The starting design was an antibody Fv modelled against an archaeal transcriptional regulator of the Lrp/AsnC family. All structures and outcomes here were computed, and none was tested by experiment.

Target sequence: MVVGYILIKTEAAKEHSVYERLKHIEEVVEVHALFGEYDFIVKLEAEDFNKLGEIVVDKIRAIDGVKDTETLTGPDTLSF

Starting design: VH: EVKLEESGGGLVQPGGSMKLSCAASGFTRNPPFIDWVRQSPEKGLEWVAEIAHKSFGGAIHYAESVKGRFTVSRDDSKSSVYLQMNSLRAEDTGIYYCSGFVLKYWGQGTLVTVSA VL: QVVLTQSPGIMSASPGEKVTITCSASSSLLEFYWFQQKPGTSPKLWIYSISNLASGVPARFRGSGSGTSYSLTISRMEAEDAATYYCQQSDDLPYTFGGGTKLEIK

Predicted structure:
């Protein structure tokens, strides 16, 4: 299992509808609202990094109202 | 094997109360959303309530037909969700299902009969 | 709330016959779902996100539609397909279901 954090930018006035779509994604294990350029950060769990990338492309970016995403991963995920 | 199991149904008089339980097991993580859906011959499938885990904001929502009478709660230490039903009416009669991951997984259902 | 109207309420089909079940919505939707239920069992997710078959669903099933008009199609009816089918929306709370279509084998 691997973990990725996805920053999601939504189209104006689409934040609620995007949240409702995110509820249907079984691999999404957390959703947090943000202020600023991005509207959500979501935590994904996937079998491997290839599957994580597929989830981002096929399930998250496919949501109507998702304008852009950034995927954050690494050996220690969010290491600073 | 993933499983949702309802319990607590039975016969109750109008104006009475009943508490249903939904136990989740076999999941890698417990469903962050649990929905109650009921079914009757007269009304078919009718969504009743939804409760979210705190990792999704913890929101609770009810169908208008049950607001003020039904209360949903969760106990994550027991992997369980509950539906407290008060002021029951004949129209509340039906099979009550709990469903996880927004209607993806369903239990077997528990029968609630509200009759004099 | 979004009202889903299924048609027909009951239908019969012979083995090998093409079957189409329709569902109309009172407002435009972005996602759409179908459930299959056989007597004595709970509903099963059958088609999700308009056209994707749930795990174990035979390839003869197809979902389609957009906006306010959606359909479930069986290219060639089989006896095991006899069941009640419900359309469902989760775009908005309250989640709503169609009234069901009872599909019988001739």
């Amino acid at each position: 299992m691997v973990v990725g954090y996805i920053l999601i930018k939504t189209e104006a006035a689409k934040e609620h509808s995007v949240y409702e779509r995110l509820k249907h994604i079984e691999e999404v294990v957390e959703v947090h609202a943000l202020f600023g350029e991005y509207d959500f950060i979501v935590k994904l769990e996937a079998e491997d990094f290839n599957k994580l990338g597929e989830i981002v492309v096929d399930k998250i970016r496919a949501i109507d109202g998702v304008k852009d995403t950034e995927t954050l991963t690494g050996p220690d995920t969010l290491s600073f | 094997e993933v499983k949702l199991e309802e319990s607590g149904g039975g016969l109750v008089q109008p104006g009475g109360s009943m508490k249903l339980s939904c136990a989740a097991s076999g999941f890698t993580r417990n469903p962050p959303f649990i929905d109650w859906v009921r079914q009757s011959p007269e009304k078919g499938l009718e969504w009743v309530a939804e409760i979210a885990h705190k990792s999704f904001g913890g929101a609770i929502h009810y169908a208008e037909s049950v607001k003020g009478r039904f209360t949903v709660s969760r106990d994550d230490s027991k992997s369980s969700v509950y539906l407290q039903m008060n002021s029951l009416r004949a129209e509340d009669t039906g099979i009550y299902y709990c469903s996880g991951f927004v209607l993806k997984y369903w239990g077997q259902g528990t029968l609630v009969t509200v009759s004099a | 709330q979004v009202v889903l109207t299924q048609s027909p309420g009951i239908m019969s089909a012979s083995p090998g016959e093409k079957v189409t079940i329709t569902c109309s919505a009172s407002s435009s939707l972005l996602e759409f779902y179908w459930f299959q239920q056989k007597p004595g069992t709970s509903p099963k997710l059958w088609i999700y996100s308009i056209s994707n078959l749930a795990s174990g669903v035979p390839a003869r099933f197809r979902g389609s539609g957009s906006g306010t008009s959606y359909s479930l199609t069986i290219s060639r009816m089989e006896a095991e397909d006899a069941a009640t089918y419900y359309c469902q929306q989760s775009d908005d709370l309250p989640y709503t279901f169609g009234g069901g279509t009872k599909l019988e084998i001739k």

Numbering runs sequentially along each chain. Antibody residues are marked VH or VL, and unmarked residues belong to the target.

The Fv sat across a helix, the following loop and the edge of a strand. On the helix, VL Asp91 formed a salt bridge with Arg21, VL Tyr33 rested on His24, and both VH Glu50 and VL Tyr95 engaged Lys23. In the loop, Glu26 met VH Phe101, VH Lys104 and VH Tyr105. VH Ser55 hydrogen-bonded to the strand backbone, while VH Phe56 lay against Val28 through Val31. Each mutant was made from, and compared with, the best design so far, called the template.

With VH P32N + VH S55T + VL L30S, computed binding went up. In CDR-H1, VH Pro32 had made no steady contact, whereas asparagine, with its polar amide, hydrogen-bonded to the backbone of Val28. VH Thr55 in CDR-H2 preserved the serine's bonds to Val29 and Val31, and VL Ser30 gave up the leucine's contact with Asp64. The new backbone bond was a plausible source of the gain, although it was not tested alone. This mutant became the template.

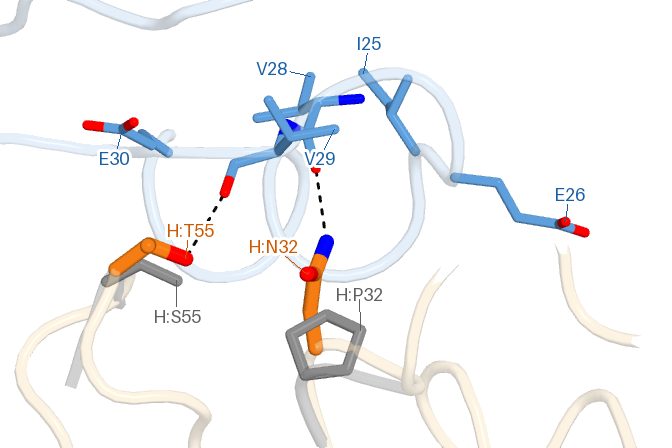
VH S55T and VH P32N beside target Ile25, Glu26, Val28, Val29 and Glu30, with old side chains gray, new ones orange and target residues blue. Here and below, any dashes link polar atoms that lie close in one sampled model; the text goes by what most predictions agree on, which may be fewer bonds.

The pair VH V102T + VL Y33K lowered computed binding. VH Val102 in CDR-H3 had packed against Lys23 and His24, but the more polar threonine kept only His24. VL Tyr33 in CDR-L1 had hydrogen-bonded to Arg21 and His24, whereas lysine merely grazed His24 and may have been unwelcome near the positive arginine. VH Tyr105 also lost Glu26, and new light-chain contacts evidently did not compensate.

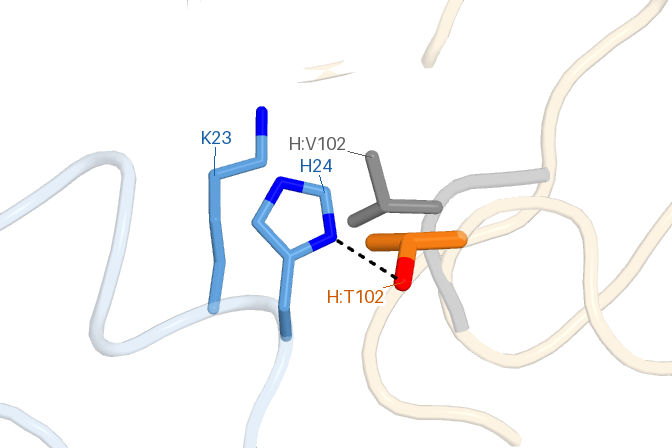
VH V102T with target Lys23 and His24.

For VH R29L + VH F33H + VL S90R, computed binding went down. VH Arg29 had bonded to the Glu26 backbone and paired with Glu45, interactions that leucine could not supply. VH His33 only brushed Lys23, where phenylalanine had packed. VL Arg90 gained a salt bridge with Glu20 but brought positive charge close to Lys23. The Fv shifted, losing the VH Glu50 salt bridge and the bonds to the backbone of Val28 and Val29.

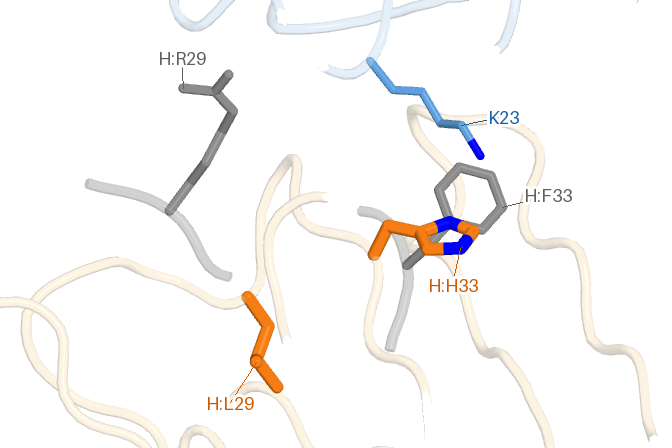
VH R29L and VH F33H near target Lys23, with the old binder laid onto the new pose.

Computed binding fell sharply with VH R29Y + VH N32P + VH T55S + VL S30E. No reliable placement emerged, so new contacts could not be read. Proline removed the amide that had bonded to Val28, but VH Pro32 and VH Ser55 had both been tolerated in the starting design. Suspicion therefore fell on the loss of VH Arg29, the new VL Glu30, or the combination.

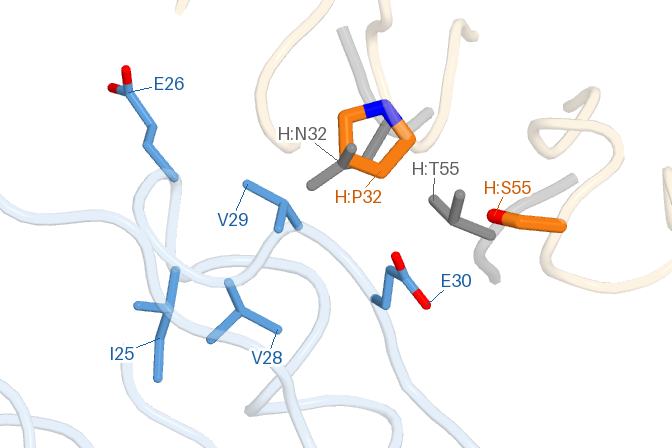
VH N32P and VH T55S laid onto the template's pose, near target Ile25, Glu26, Val28, Val29 and Glu30.

The mutant VH R29E + VH F56G + VH F101I + VL Y95G showed a large drop in computed binding. Its position on the target was uncertain. The mutations reversed a charge that had paired with Glu45 and removed aromatic rings from the strand, Glu26 and Lys23. Any of these losses could have mattered.

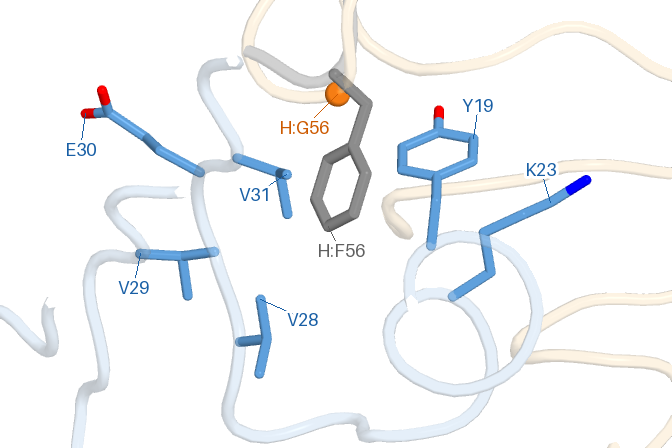
VH F56G laid onto the template's pose, near target Tyr19, Lys23 and Val28 through Val31.

Introducing VH F33H + VH F56W + VL I50T + VL L93T raised computed binding. The larger ring system of VH Trp56 still covered Val28, Val29 and Val31 but now also packed against Tyr19, Leu22 and Lys23, spanning helix and strand. Unlike phenylalanine, tryptophan has a ring NH, and it bonded to the Val29 backbone. VH His33 stayed against Lys23 and added a hydrogen bond to Tyr19, while the two VL threonines made little or no contact. Fuller coverage of this largely nonpolar patch probably helped, though no mutation was isolated. All four were carried into the new template.

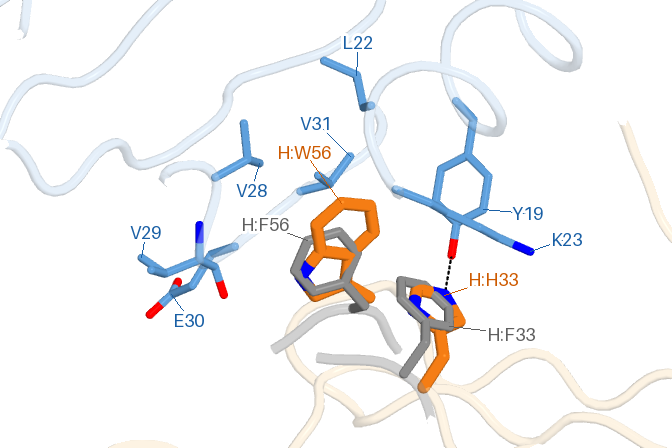
VH F56W and VH F33H among target Tyr19, Leu22, Lys23 and Val28 through Val31.

After VH N32V + VH A52K, computed binding went down steeply. Valine lacked the polar group with which VH Asn32 had held the Val28 backbone. In CDR-H2, the small VH Ala52 had just reached Tyr19, whereas lysine pressed against Lys23. A lost hydrogen bond and repulsion between like charges were both likely costs.

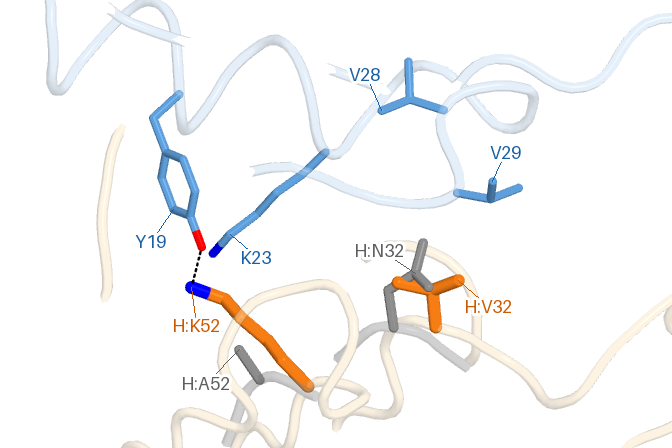
VH A52K and VH N32V with target Tyr19, Lys23, Val28 and Val29.

VH T55W + VH W56K cut computed binding severely. The complex had no dependable arrangement. A bulky ring replaced the threonine that had lain against the strand backbone, and a flexible, charged chain replaced the tryptophan on the nonpolar patch. Moving tryptophan one position along was apparently no substitute.

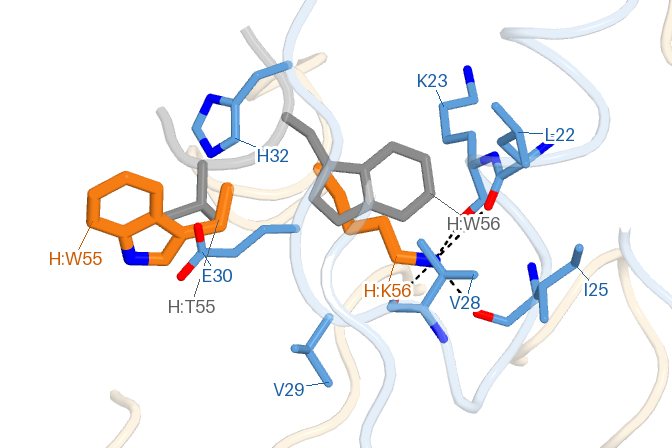
VH W56K and VH T55W with target Leu22, Lys23, Ile25, Val28, Val29, Glu30 and His32.

Computed binding went up with VH I34V + VL F32L. Neither position steadily touched the target before or after, so direct contacts did not explain the result. The smaller side chains may have let the neighbouring loops settle differently. VL Ser30 gained a hydrogen bond to Arg21, VL Asp91 exchanged a backbone bond to Arg21 for a salt bridge, and VL Tyr95 reached Glu20, while VH Trp56 lost its backbone bond to Tyr19. This mutant became the template.

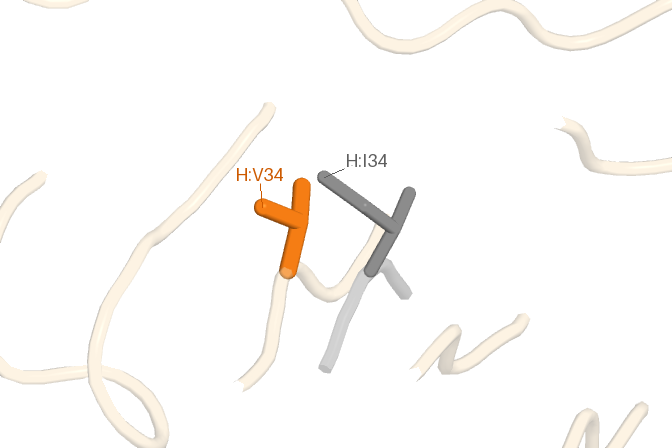
VH I34V, with no target residue close enough to be drawn.

The combination VH F101S + VL S90A + VL D91N + VL Y95Q brought a large fall in computed binding. VH Ser101 hydrogen-bonded to Glu26 where phenylalanine had packed, but VH Tyr105 lost its hold on that residue. In CDR-L3, VL Ala90 no longer made the backbone bond to Arg21, neutral VL Asn91 lost the salt bridge, and VL Gln95 missed both Glu20 and Lys23. Much of the polar network along the helix had gone, probably outweighing the new bond.

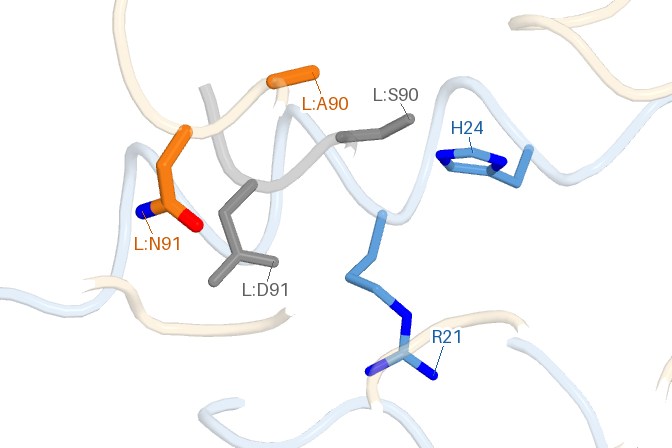
VL S90A and VL D91N with target Arg21 and His24.

With VH F101L + VH V102S, computed binding dropped heavily. The mutated residues kept their partners, VH Leu101 against Glu26 and VH Ser102 against Lys23 and His24. Their neighbours VH Lys104 and VH Tyr105, however, both let go of Glu26. The original side chains may have been needed to position CDR-H3, an inference consistent with VH Tyr105 also losing Glu26 in the mutants carrying VH V102T or VH F101S.

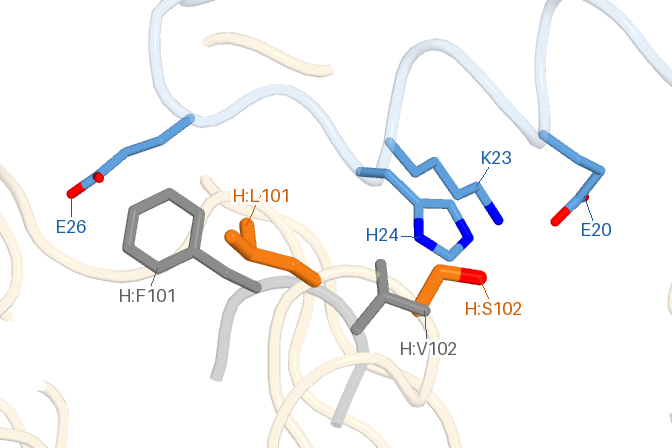
VH V102S and VH F101L with target Glu20, Lys23, His24 and Glu26.

VL Y33M + VL D91G + VL D92Y reduced computed binding. Methionine still packed against His24 but lost the tyrosine's hydrogen bond, and glycine gave up the Arg21 salt bridge. VL Tyr92 removed a negative charge near Glu20, yet abandoned the aspartate's bond to His16. VL Ser30 and VL Ser90 also released Arg21, so any relief from repulsion seemed too small to repay the losses.

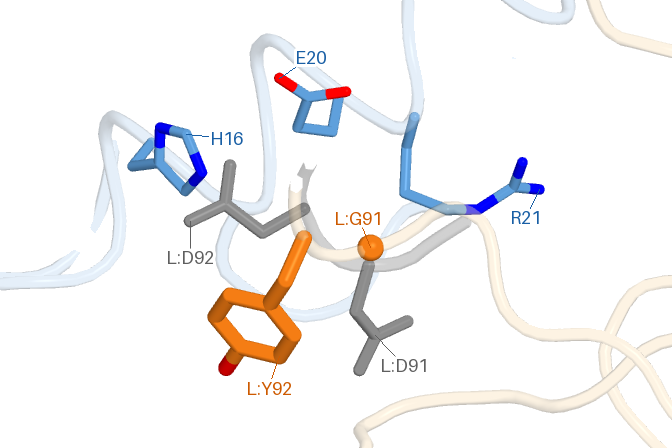
VL D91G and VL D92Y with target His16, Glu20 and Arg21.

Computed binding was far lower for VH W56I + VH F101R + VL S90Y + VL Y95H. The Fv could not be placed with confidence. Isoleucine was nonpolar but lacked the breadth and ring NH of tryptophan, and arginine, though opposite in charge to Glu26, did not rescue the mutant. The VL mutations also altered residues that had held Arg21, Glu20 and Lys23, so the cause could not be assigned.

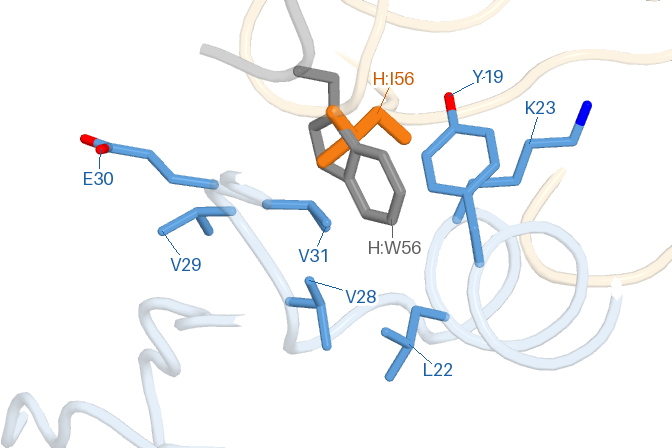
VH W56I with target Tyr19, Leu22, Lys23 and Val28 through Val31.

For VH N32D + VL Y33R + VL D91G + VL Y95R, computed binding went down by a wide margin. No trustworthy model of the complex resulted. Aspartate lacked the hydrogen-bond donor of VH Asn32, and the light chain lost an acid while gaining two arginines. That added positive charge was probably a poor match for a helix presenting Arg21 and Lys23.

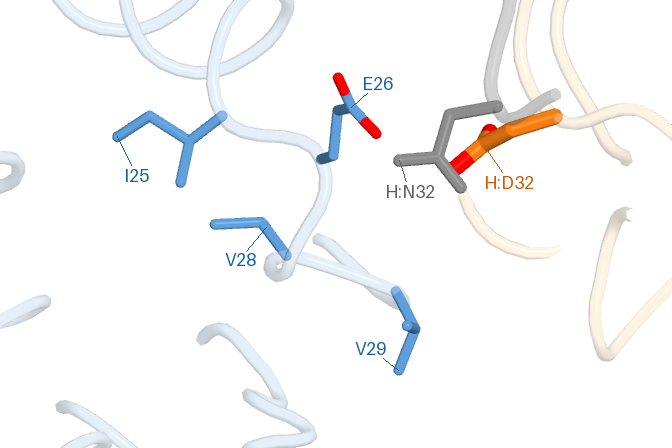
VH N32D laid onto the template's pose, near target Ile25, Glu26, Val28 and Val29.

The mutant VH T55G + VL S30A + VL Y33K + VL Y95Q had lower computed binding. Glycine kept the backbone-to-backbone bond with Val31, which needs no side chain, but lost Val29 and Glu30. VL Ala30 had no hydroxyl for Arg21, and VL Gln95 again missed Glu20 and Lys23, although VL Lys33 maintained the contacts with His24. The VH Glu50 salt bridge also disappeared, and new bonds from CDR-H1 apparently fell short of replacing these interactions.

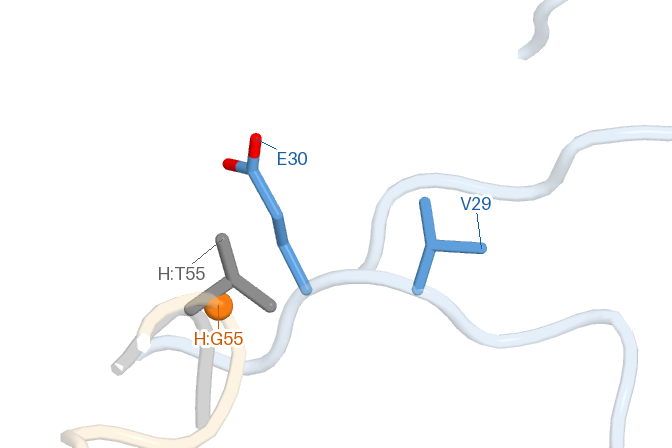
VH T55G with target Val29 and Glu30.

With VH E50Y + VL S30Q + VL S90Q, computed binding went down. VH Tyr50 packed against Lys23 and hydrogen-bonded to it, replacing the glutamate's salt bridge. VL Gln30 bonded to Ser17 instead of Arg21, and VL Gln90 kept its backbone bond to Arg21 while adding His24. The result suggested that extra neutral contacts were worth less than the charge pair and the lost bond to Arg21.

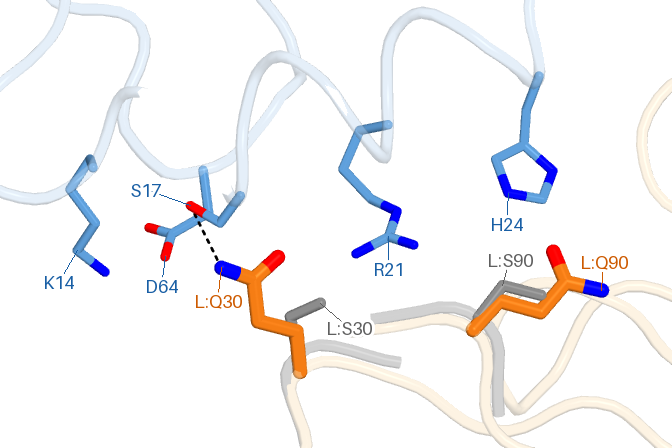
VL S90Q and VL S30Q with target Lys14, Ser17, Arg21, His24 and Asp64.

The best design was thus the template carrying VH P32N + VH F33H + VH I34V + VH S55T + VH F56W + VL L30S + VL F32L + VL I50T + VL L93T. Its computed binding was far above that of the starting design, although the modelled interface was only moderately certain.

Final design: VH: EVKLEESGGGLVQPGGSMKLSCAASGFTRNPNHVDWVRQSPEKGLEWVAEIAHKTWGGAIHYAESVKGRFTVSRDDSKSSVYLQMNSLRAEDTGIYYCSGFVLKYWGQGTLVTVSA VL: QVVLTQSPGIMSASPGEKVTITCSASSSLSELYWFQQKPGTSPKLWIYSTSNLASGVPARFRGSGSGTSYSLTISRMEAEDAATYYCQQSDDTPYTFGGGTKLEIK

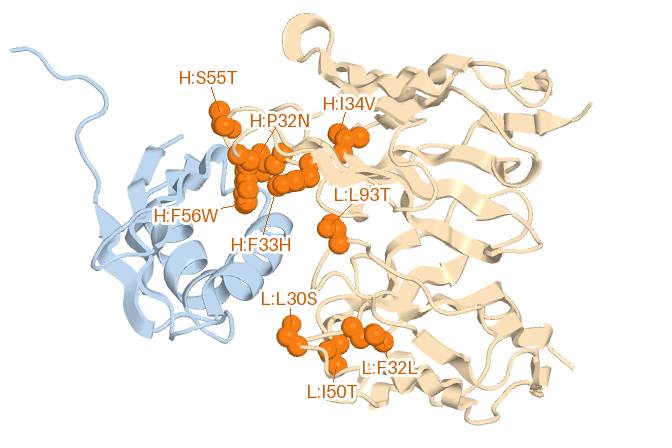
The final complex, with the target pale blue, the Fv pale orange and side chains that differ from the start as orange spheres.

For this target, the predictions favor a broad aromatic, VH Trp56, over the patch formed by Tyr19, Leu22, Val28 and Val31, with small polar residues, VH Asn32 and VH Thr55, bonding to the adjacent backbone. Along the helix they favor acids opposite the basic residues, VH Glu50 for Lys23 and VL Asp91 for Arg21, supported by hydroxyls from VL Ser30, VL Tyr33 and VL Tyr95. At Glu26 they favor VH Lys104 and VH Tyr105, with VH Phe101 and VH Val102 retained beside them. They also lean toward keeping VH Arg29 by the strand. Because mutations were always made in groups, these preferences remain inferences. The predictions argue against adding positive charge near Arg21 or Lys23, trading salt bridges for neutral contacts, and shrinking the side chains that cover the nonpolar patch or appear to support CDR-H3.